The target was an HTH hxlR-type domain-containing protein from Bacteroidota.

Target sequence: MRHTYHDIECCAAKVALDQISGKWKPIIIFHLSAGPRRFSELWREIPRVSKKVMLEQLRQLEAATLVERTVHNGFPPEVTYHLSGKGQQLAPILQQLEQWALTHIEGVVQIS

Starting nanobody, numbered sequentially along its chain: EVQLVESGGGLVQAGGSLRLSCVASGISVSTNQIAWYRQPPGNERDWVATILFTILGYADSVKGRFTVSRDNAKNTLYLQMNSLEPEDTATYYCWDPANKIWGQGTLVTVSS

In silico complex, binder last:
């Protein structure tokens, strides 16, 4: 079997989509595009996700270098999640996908 | 190297307005997320507002009163603060999450 023109490994768009696949990752990136968040703030903004699932999704986004944590000085130390530089450049692409879906897919509603 | 320099702080009466500036160098405000934070006297730094491309975010306490914007030609971020209250008294900072750089801050004092 050849990997020439049927081998999807060369498709950069698929590689990018794999980084953010699943129910929660695009939603998390969308919220962090609007600004940095403490875990509790982000969790409050995304109802229906369990704490365990949210932590695992954040860990996967960190492993993909799309989201970062910053520990701010102080007592107690404050931890803030935010988009990495790489994640920041992905944010407007996701916004365009959202606009495409709102335009072309029936029953899609924008959640404020 | 990344530098953020805030200016425009000062003394203002309650109900008044003030516009803060954050001049960036070493990064572009058009493509990088920059956040406004504030630190009230004796308190921790709190997130205020964020801009990333066309995506805006505001803390609940400032929604409807504060507006973040930018001038790409001057590589400058603005925070327009209207209907100021004594609780808005703080040192205001710009923060670059991706590079983890803070500005020096600009003091805003709102007198009653």

Nothing was measured at the bench: all structures and all effects on binding were computed predictions.

The first variant, L52S/L56F/G57S in the nanobody's CDR2, was predicted to destabilize the complex. In the starting design, Leu52 lay against the target's Ser33 and Gln88, while Leu56 and Gly57 only grazed its Ala34. The variant could not be placed reliably, so there were no new contacts to read. Trading leucine for a small polar serine may have removed useful packing, but the three mutations came together and none could be singled out.

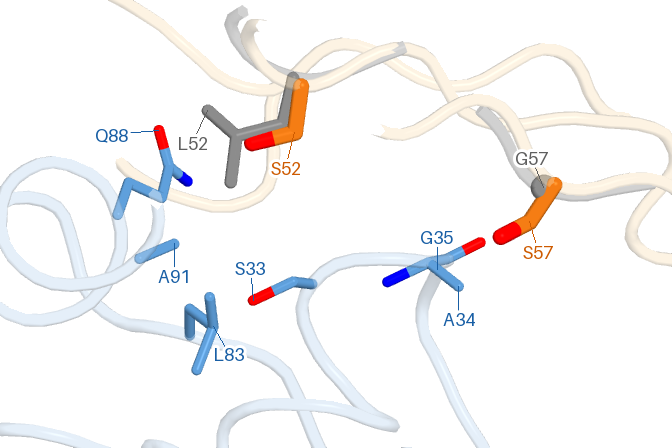
L52S and G57S laid onto the earlier pose near target Ser33, Ala34 and Gln88, with old side chains in gray, new ones in orange and target residues in blue. The close-ups each come from a single predicted structure, whose polar contacts are dashed; the discussion ignores those that don't recur across predictions.

F53L, also in CDR2, was disfavored by the calculation relative to the starting design. Phe53 had rested on Pro92, in a target helix, and an aromatic ring makes a good partner for the ring of a proline. Leucine kept the hydrophobic character but gave up the flat face. That may have mattered in this version of the loop, although no trustworthy pose emerged to show it.

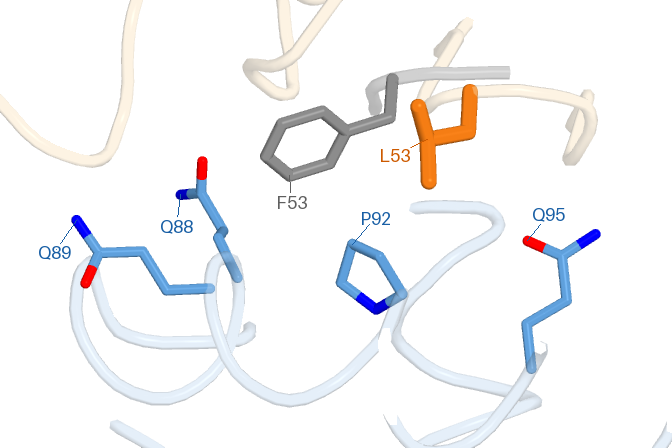
F53L, with target Gln88, Gln89, Pro92 and Gln95.

In CDR1, A35R was predicted to make the complex less stable. The methyl group of Ala35 had sat against Pro36, in a target loop. Arginine is long and charged, and it probably found neither room nor a suitable partner at that nonpolar contact. The variant's position on the target was uncertain.

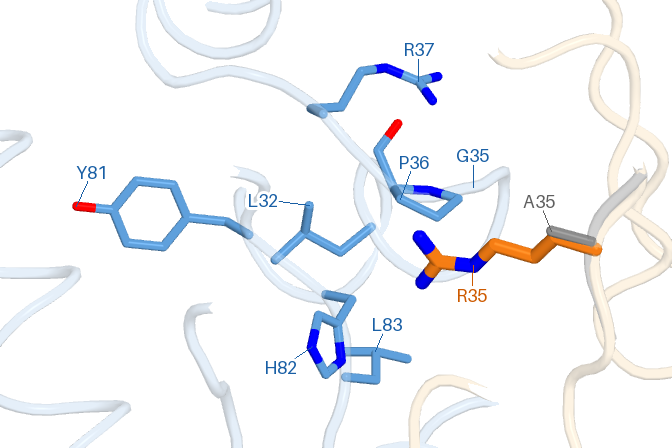
A35R laid onto the earlier pose, near target Gly35, Pro36, Arg37 and His82.

Back in CDR2, the calculation disfavored F53H. Histidine retains a flat ring, but a smaller and more polar one than the phenylalanine that had covered target Pro92. No dependable pose was obtained, so the modest inference was that a ring alone did not suffice at this position. The starting design remained the current lead.

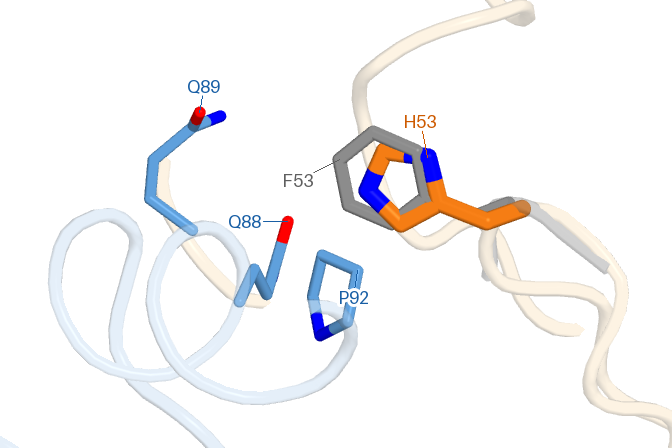
F53H, with target Gln88, Gln89 and Pro92.

I55F, two residues along the same loop, was predicted to stabilize the complex. Ile55 had touched the target's Ser33 and Gln95. Phe55 kept both and also reached Phe30 and Ala91, so that it lay across two helical stretches of the target. The larger ring seemed to fill space that isoleucine had left open, with another aromatic side chain as a neighbor. This variant became the current lead.

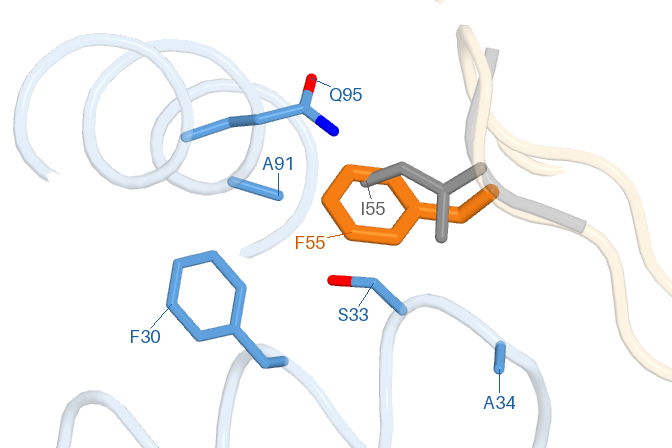
I55F, with target Phe30, Ser33, Ala91 and Gln95.

Built on that design, N32K/L56P/W95F was strongly disfavored. Asn32 in CDR1 had only brushed the target's Gln88 and Gln89, and Leu56 its Ala34, whereas Trp95 in CDR3 had leaned on target His82. The variant had no convincing placement. Proline could have distorted the CDR2 backbone, the smaller ring at 95 could have lost packing, or the new charge could have been unwelcome, and this result did not separate those possibilities.

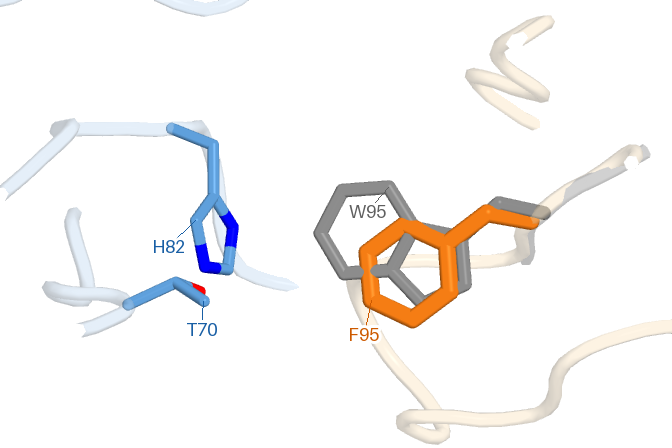
W95F, with target Thr70 and His82.

F55M was predicted to destabilize the complex severely. It removed the ring that lay among the target's Phe30, Ser33, Ala91 and Gln95, and the binding geometry became uncertain. Methionine is hydrophobic and fairly long, but it is flexible and has no broad face, so it presumably covered this patch poorly.

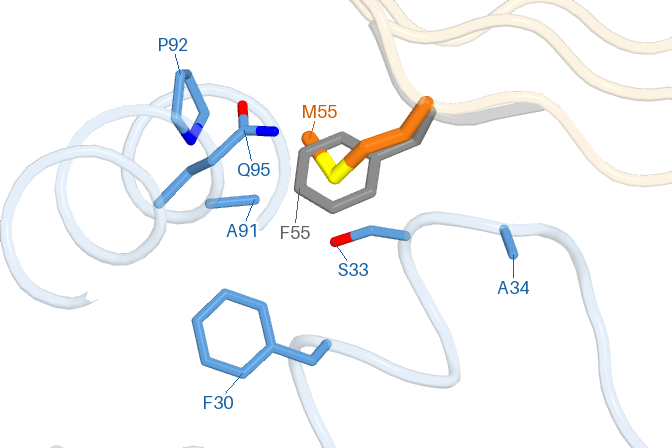
F55M, with target Phe30, Ser33, Ala91 and Gln95.

At the same position, F55L was heavily disfavored by the calculation, again without a reliable pose. Isoleucine, methionine and leucine had now all fared worse than phenylalanine. The surface beside target Phe30 therefore appeared to reward the size and shape of an aromatic ring, beyond hydrophobicity alone. Phe55 stayed in the current lead.

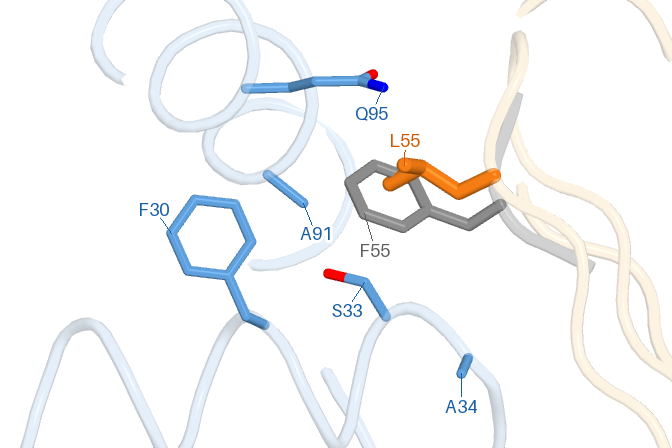
F55L, with target Phe30, Ser33, Ala34 and Gln95.

Next door, L56I left the predicted stability about where it was. Leucine and isoleucine each made only glancing contact with target Ala34. Moving a branch point on a side chain at the rim of the interface probably changed little that the target could feel, and Leu56 was retained.

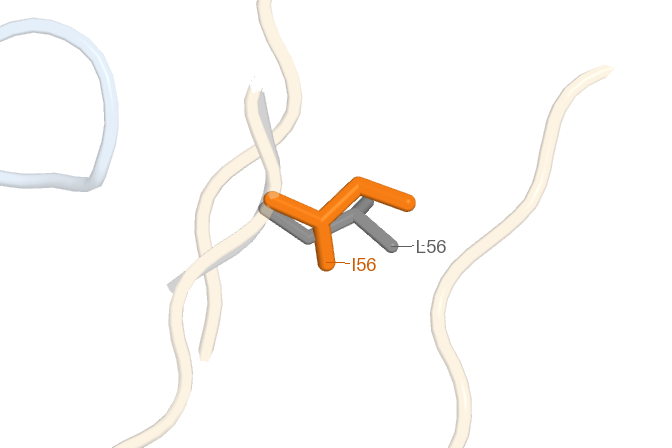
L56I, with no target residue near enough to be drawn.

P97F, in CDR3, was predicted to stabilize the complex greatly. Pro97 had touched His82, on a target strand. Phe97 held that contact and extended to Pro36 in the target's loop, while the nanobody's Trp95 ceased to rest on His82. A phenyl ring can pack well with both histidine and proline, and bridging the two plausibly outweighed the lost tryptophan contact. The current lead now carried I55F/P97F.

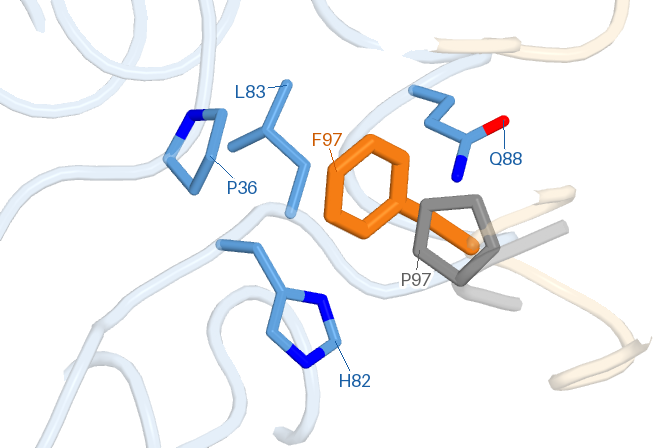
P97F, with target Pro36, His82, Leu83 and Gln88.

V29I/T31N/F97P was strongly disfavored against this lead. In CDR1, position 29 had no persistent target contact before or after, and Asn31 kept the hydrogen bond that Thr31 had made to target Gln89, which used the nanobody's backbone. Pro97 still touched target His82 but no longer reached Pro36, and a new contact between the nanobody's Glu44 and target Asn73 did not rescue the variant. Because position 97 had just been changed alone, losing its ring was the likeliest cause.

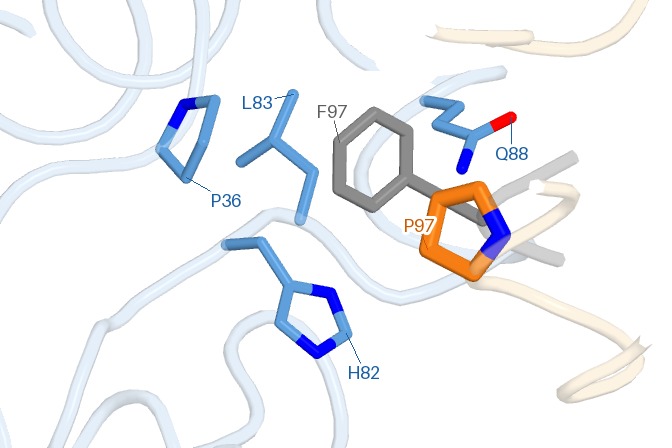
F97P, with target Pro36, His82, Leu83 and Gln88.

For T31P/F55M/G57S, the prediction was a large destabilization, with no credible pose. Methionine at 55 had already been costly by itself, which made it a likely contributor. Proline at 31 might also have disturbed the backbone hydrogen bond to target Gln89, since it restricts the main chain and lacks an amide hydrogen. The effect of adding a side chain at 57, near target Ala34, could not be isolated.

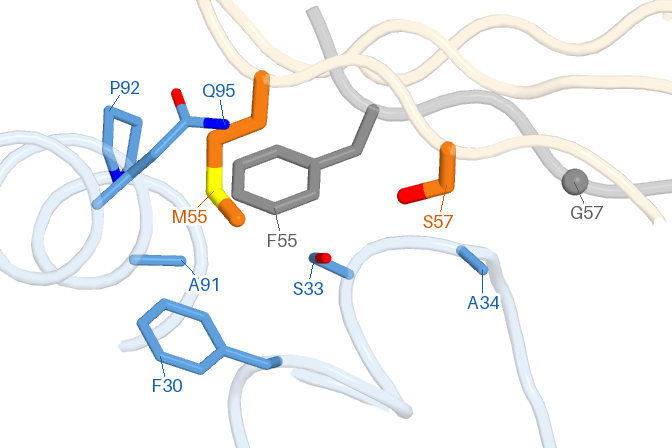
F55M and G57S, with target Phe30, Ser33, Ala34 and Gln95.

F53L was then made in the I55F/P97F background, where the calculation disfavored it sharply. Leu53 kept the contact with target Pro92 and even added Ala91. Elsewhere, however, the nanobody's Phe55 lost Ala91, and the backbone of its Thr31 lost the hydrogen bond to target Gln89. A local gain seemed to have come at the expense of how the surrounding residues were seated.

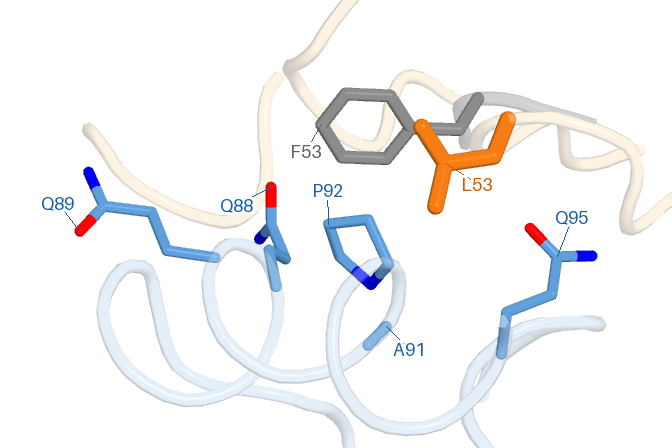
F53L, with target Gln89, Ala91, Pro92 and Gln95.

L56V made no appreciable difference to the calculation. The shorter valine skimmed target Ala34 just as leucine had. Together with the isoleucine result, this suggested that position 56 was indifferent among these branched hydrophobic residues, and the current lead was unchanged.

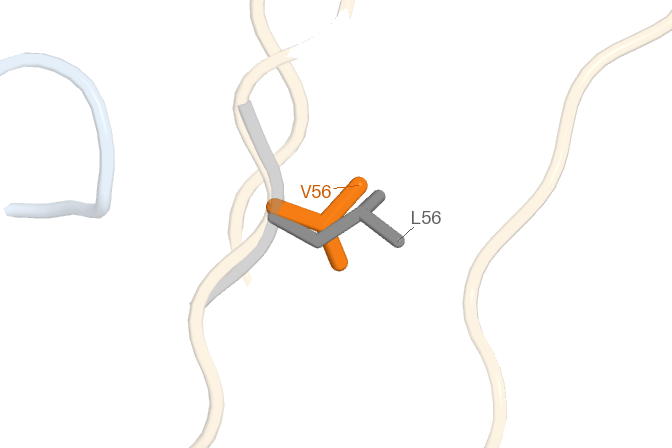
L56V, with no target residue close enough to show.

S30E, in CDR1, was neither favored nor disfavored. Serine had made no lasting contact with the target, and glutamate made none either. The added negative charge presumably faced solvent without finding a partner, and the mutation was not carried forward.

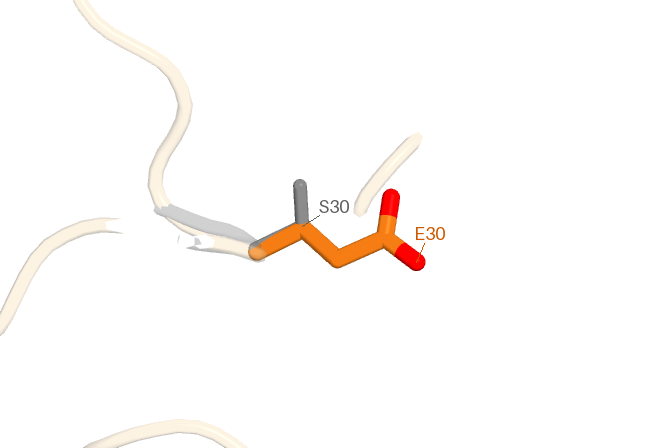
S30E, with no target residue within drawing range.

With F53I, the complex was predicted to be much less stable. Isoleucine still touched target Pro92, but the hydrogen bond from the nanobody's Thr31 backbone to target Gln89 disappeared, as it had with leucine. In this background, an aliphatic side chain apparently could reach the proline without reproducing the fit of the ring.

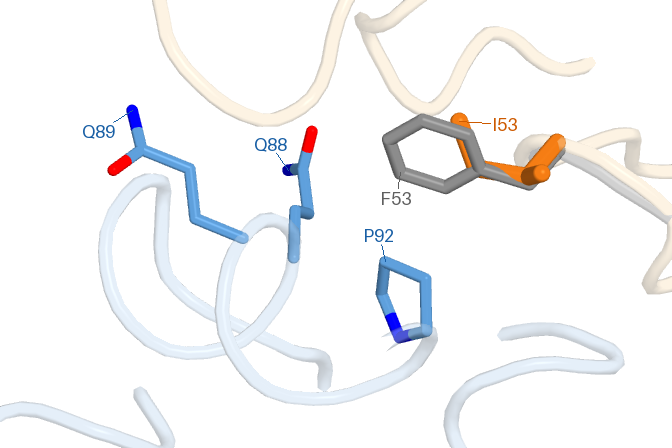
F53I, with target Gln88, Gln89 and Pro92.

V29I/L52F/F53L was favored by the calculation and became the current lead. Ile29, like the valine before it, had no steady contact with the target. Phe52 preserved leucine's contacts with target Ser33 and Gln88 and added Ala91, while Leu53 spread from Pro92 to Ala91 and Gln95 along the same target helix. The nanobody's Phe55 exchanged target Ala91 for Ala34.

F53L had been disfavored twice by itself, so its effect either depended on its companions or was outweighed by them. One reasonable reading was that a larger residue at 52 and a smaller one at 53 let CDR2 repack as a unit, although neither L52F nor V29I was tested alone. The bond from the nanobody's Thr31 to target Gln89 was lost here too, which showed that a favored design could do without it.

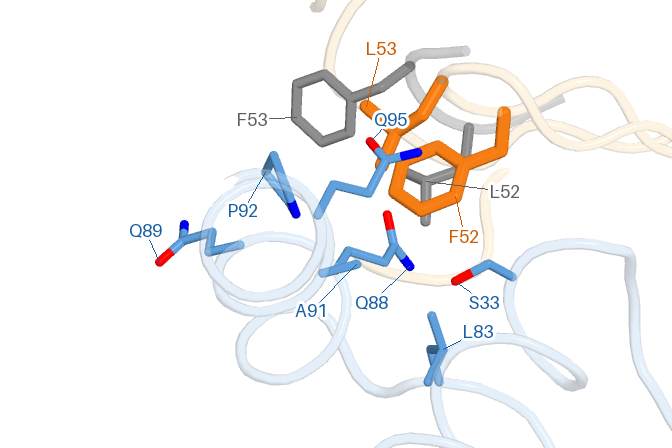
L52F and F53L, with target Ser33, Gln88, Ala91, Pro92 and Gln95.

T50Y/F55L/L56I, all within CDR2, was predicted to destabilize that complex markedly. Thr50 had fitted against the target's Ala34 and Gly35, where a bulky tyrosine may have had too little room, though the variant gave no reliable pose to check. Earlier, F55L alone had been very costly and L56I about neutral. Losing the ring beside target Phe30 could thus have accounted for the result without any help from Tyr50.

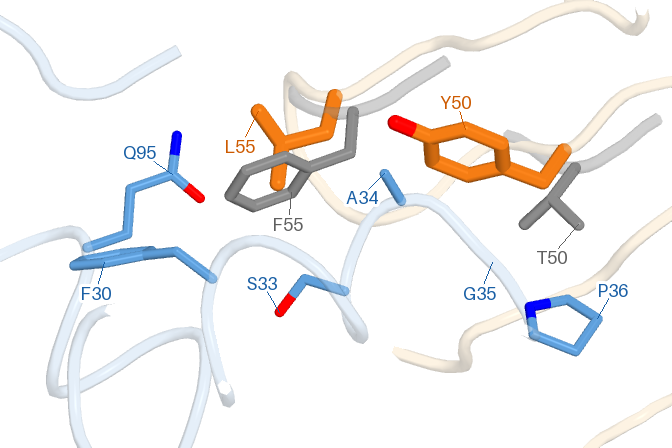
T50Y and F55L, with target Phe30, Ser33, Ala34, Gly35 and Gln95.

L53I/T54A/F97Y was disfavored relative to the current lead. Ile53 retained target Ala91 and Pro92 but lost Gln95. Ala54, lacking threonine's hydroxyl, gave up a hydrogen bond to that same glutamine and scarcely reached it, and the nanobody's Phe55 lost contact with it as well. Tyr97 lay on target Pro36 and His82 as phenylalanine had. The contacts pointed to a loosened hold around Gln95, though the cost could not be assigned to one mutation.

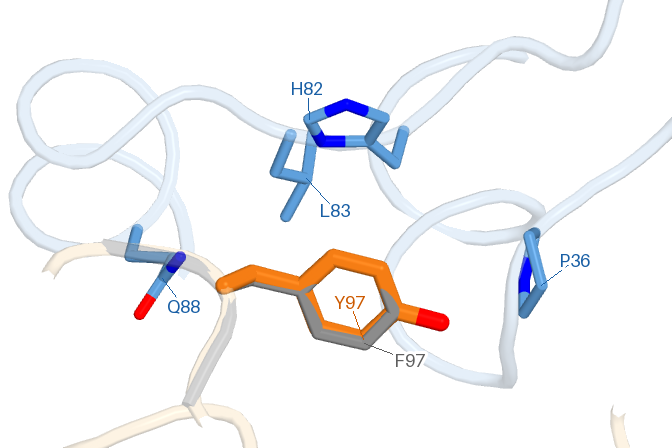
F97Y, with target Pro36, His82, Leu83 and Gln88.

The best design overall therefore carried V29I/L52F/F53L/I55F/P97F. The calculation favored it strongly over the starting nanobody, and its interface was predicted with moderate confidence.

Final sequence: EVQLVESGGGLVQAGGSLRLSCVASGISISTNQIAWYRQPPGNERDWVATIFLTFLGYADSVKGRFTVSRDNAKNTLYLQMNSLEPEDTATYYCWDFANKIWGQGTLVTVSS

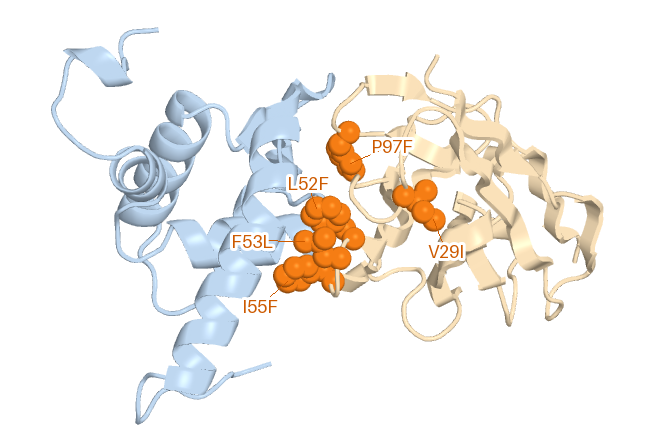
The whole final complex, with the target in pale blue, the nanobody in pale orange and the side chains that differ from the start as orange spheres.

Above all, the predictions favored aromatic rings that joined neighboring parts of this target. The nanobody's Phe55 linked the helical surface at target Phe30, Ser33 and Ala34 to Gln95, and its Phe97 linked target Pro36 to His82. Each was supported by a single mutation. Binder positions 52 and 53 did best with hydrophobic side chains along the target helix from Gln88 to Gln95, and seemed best chosen together: phenylalanine was preferred at 53 beside Leu52, while Phe52 with Leu53, accompanied by Ile29, did better still.

Around these residues, the final model had the binder's Gln33 hydrogen bonding to the backbone of target Leu32 and Ser33 and, through its own backbone, to Gln88. The binder's Thr54 hydrogen bonded to target Gln95, its Lys100 formed a salt bridge with target Glu68, and its Trp47 and Thr50 covered the target from Ala34 to Pro36. None of these was mutated alone, so the case for keeping them rested mainly on their modelled contacts.

The predictions argued against aliphatic residues at binder position 55, proline at 97, arginine at 35, and removal of the ring at 53 with no accompanying change. They tolerated the single mutations tried at 30 and 56, where the side chains had little or no contact with the target, but offered no gain there.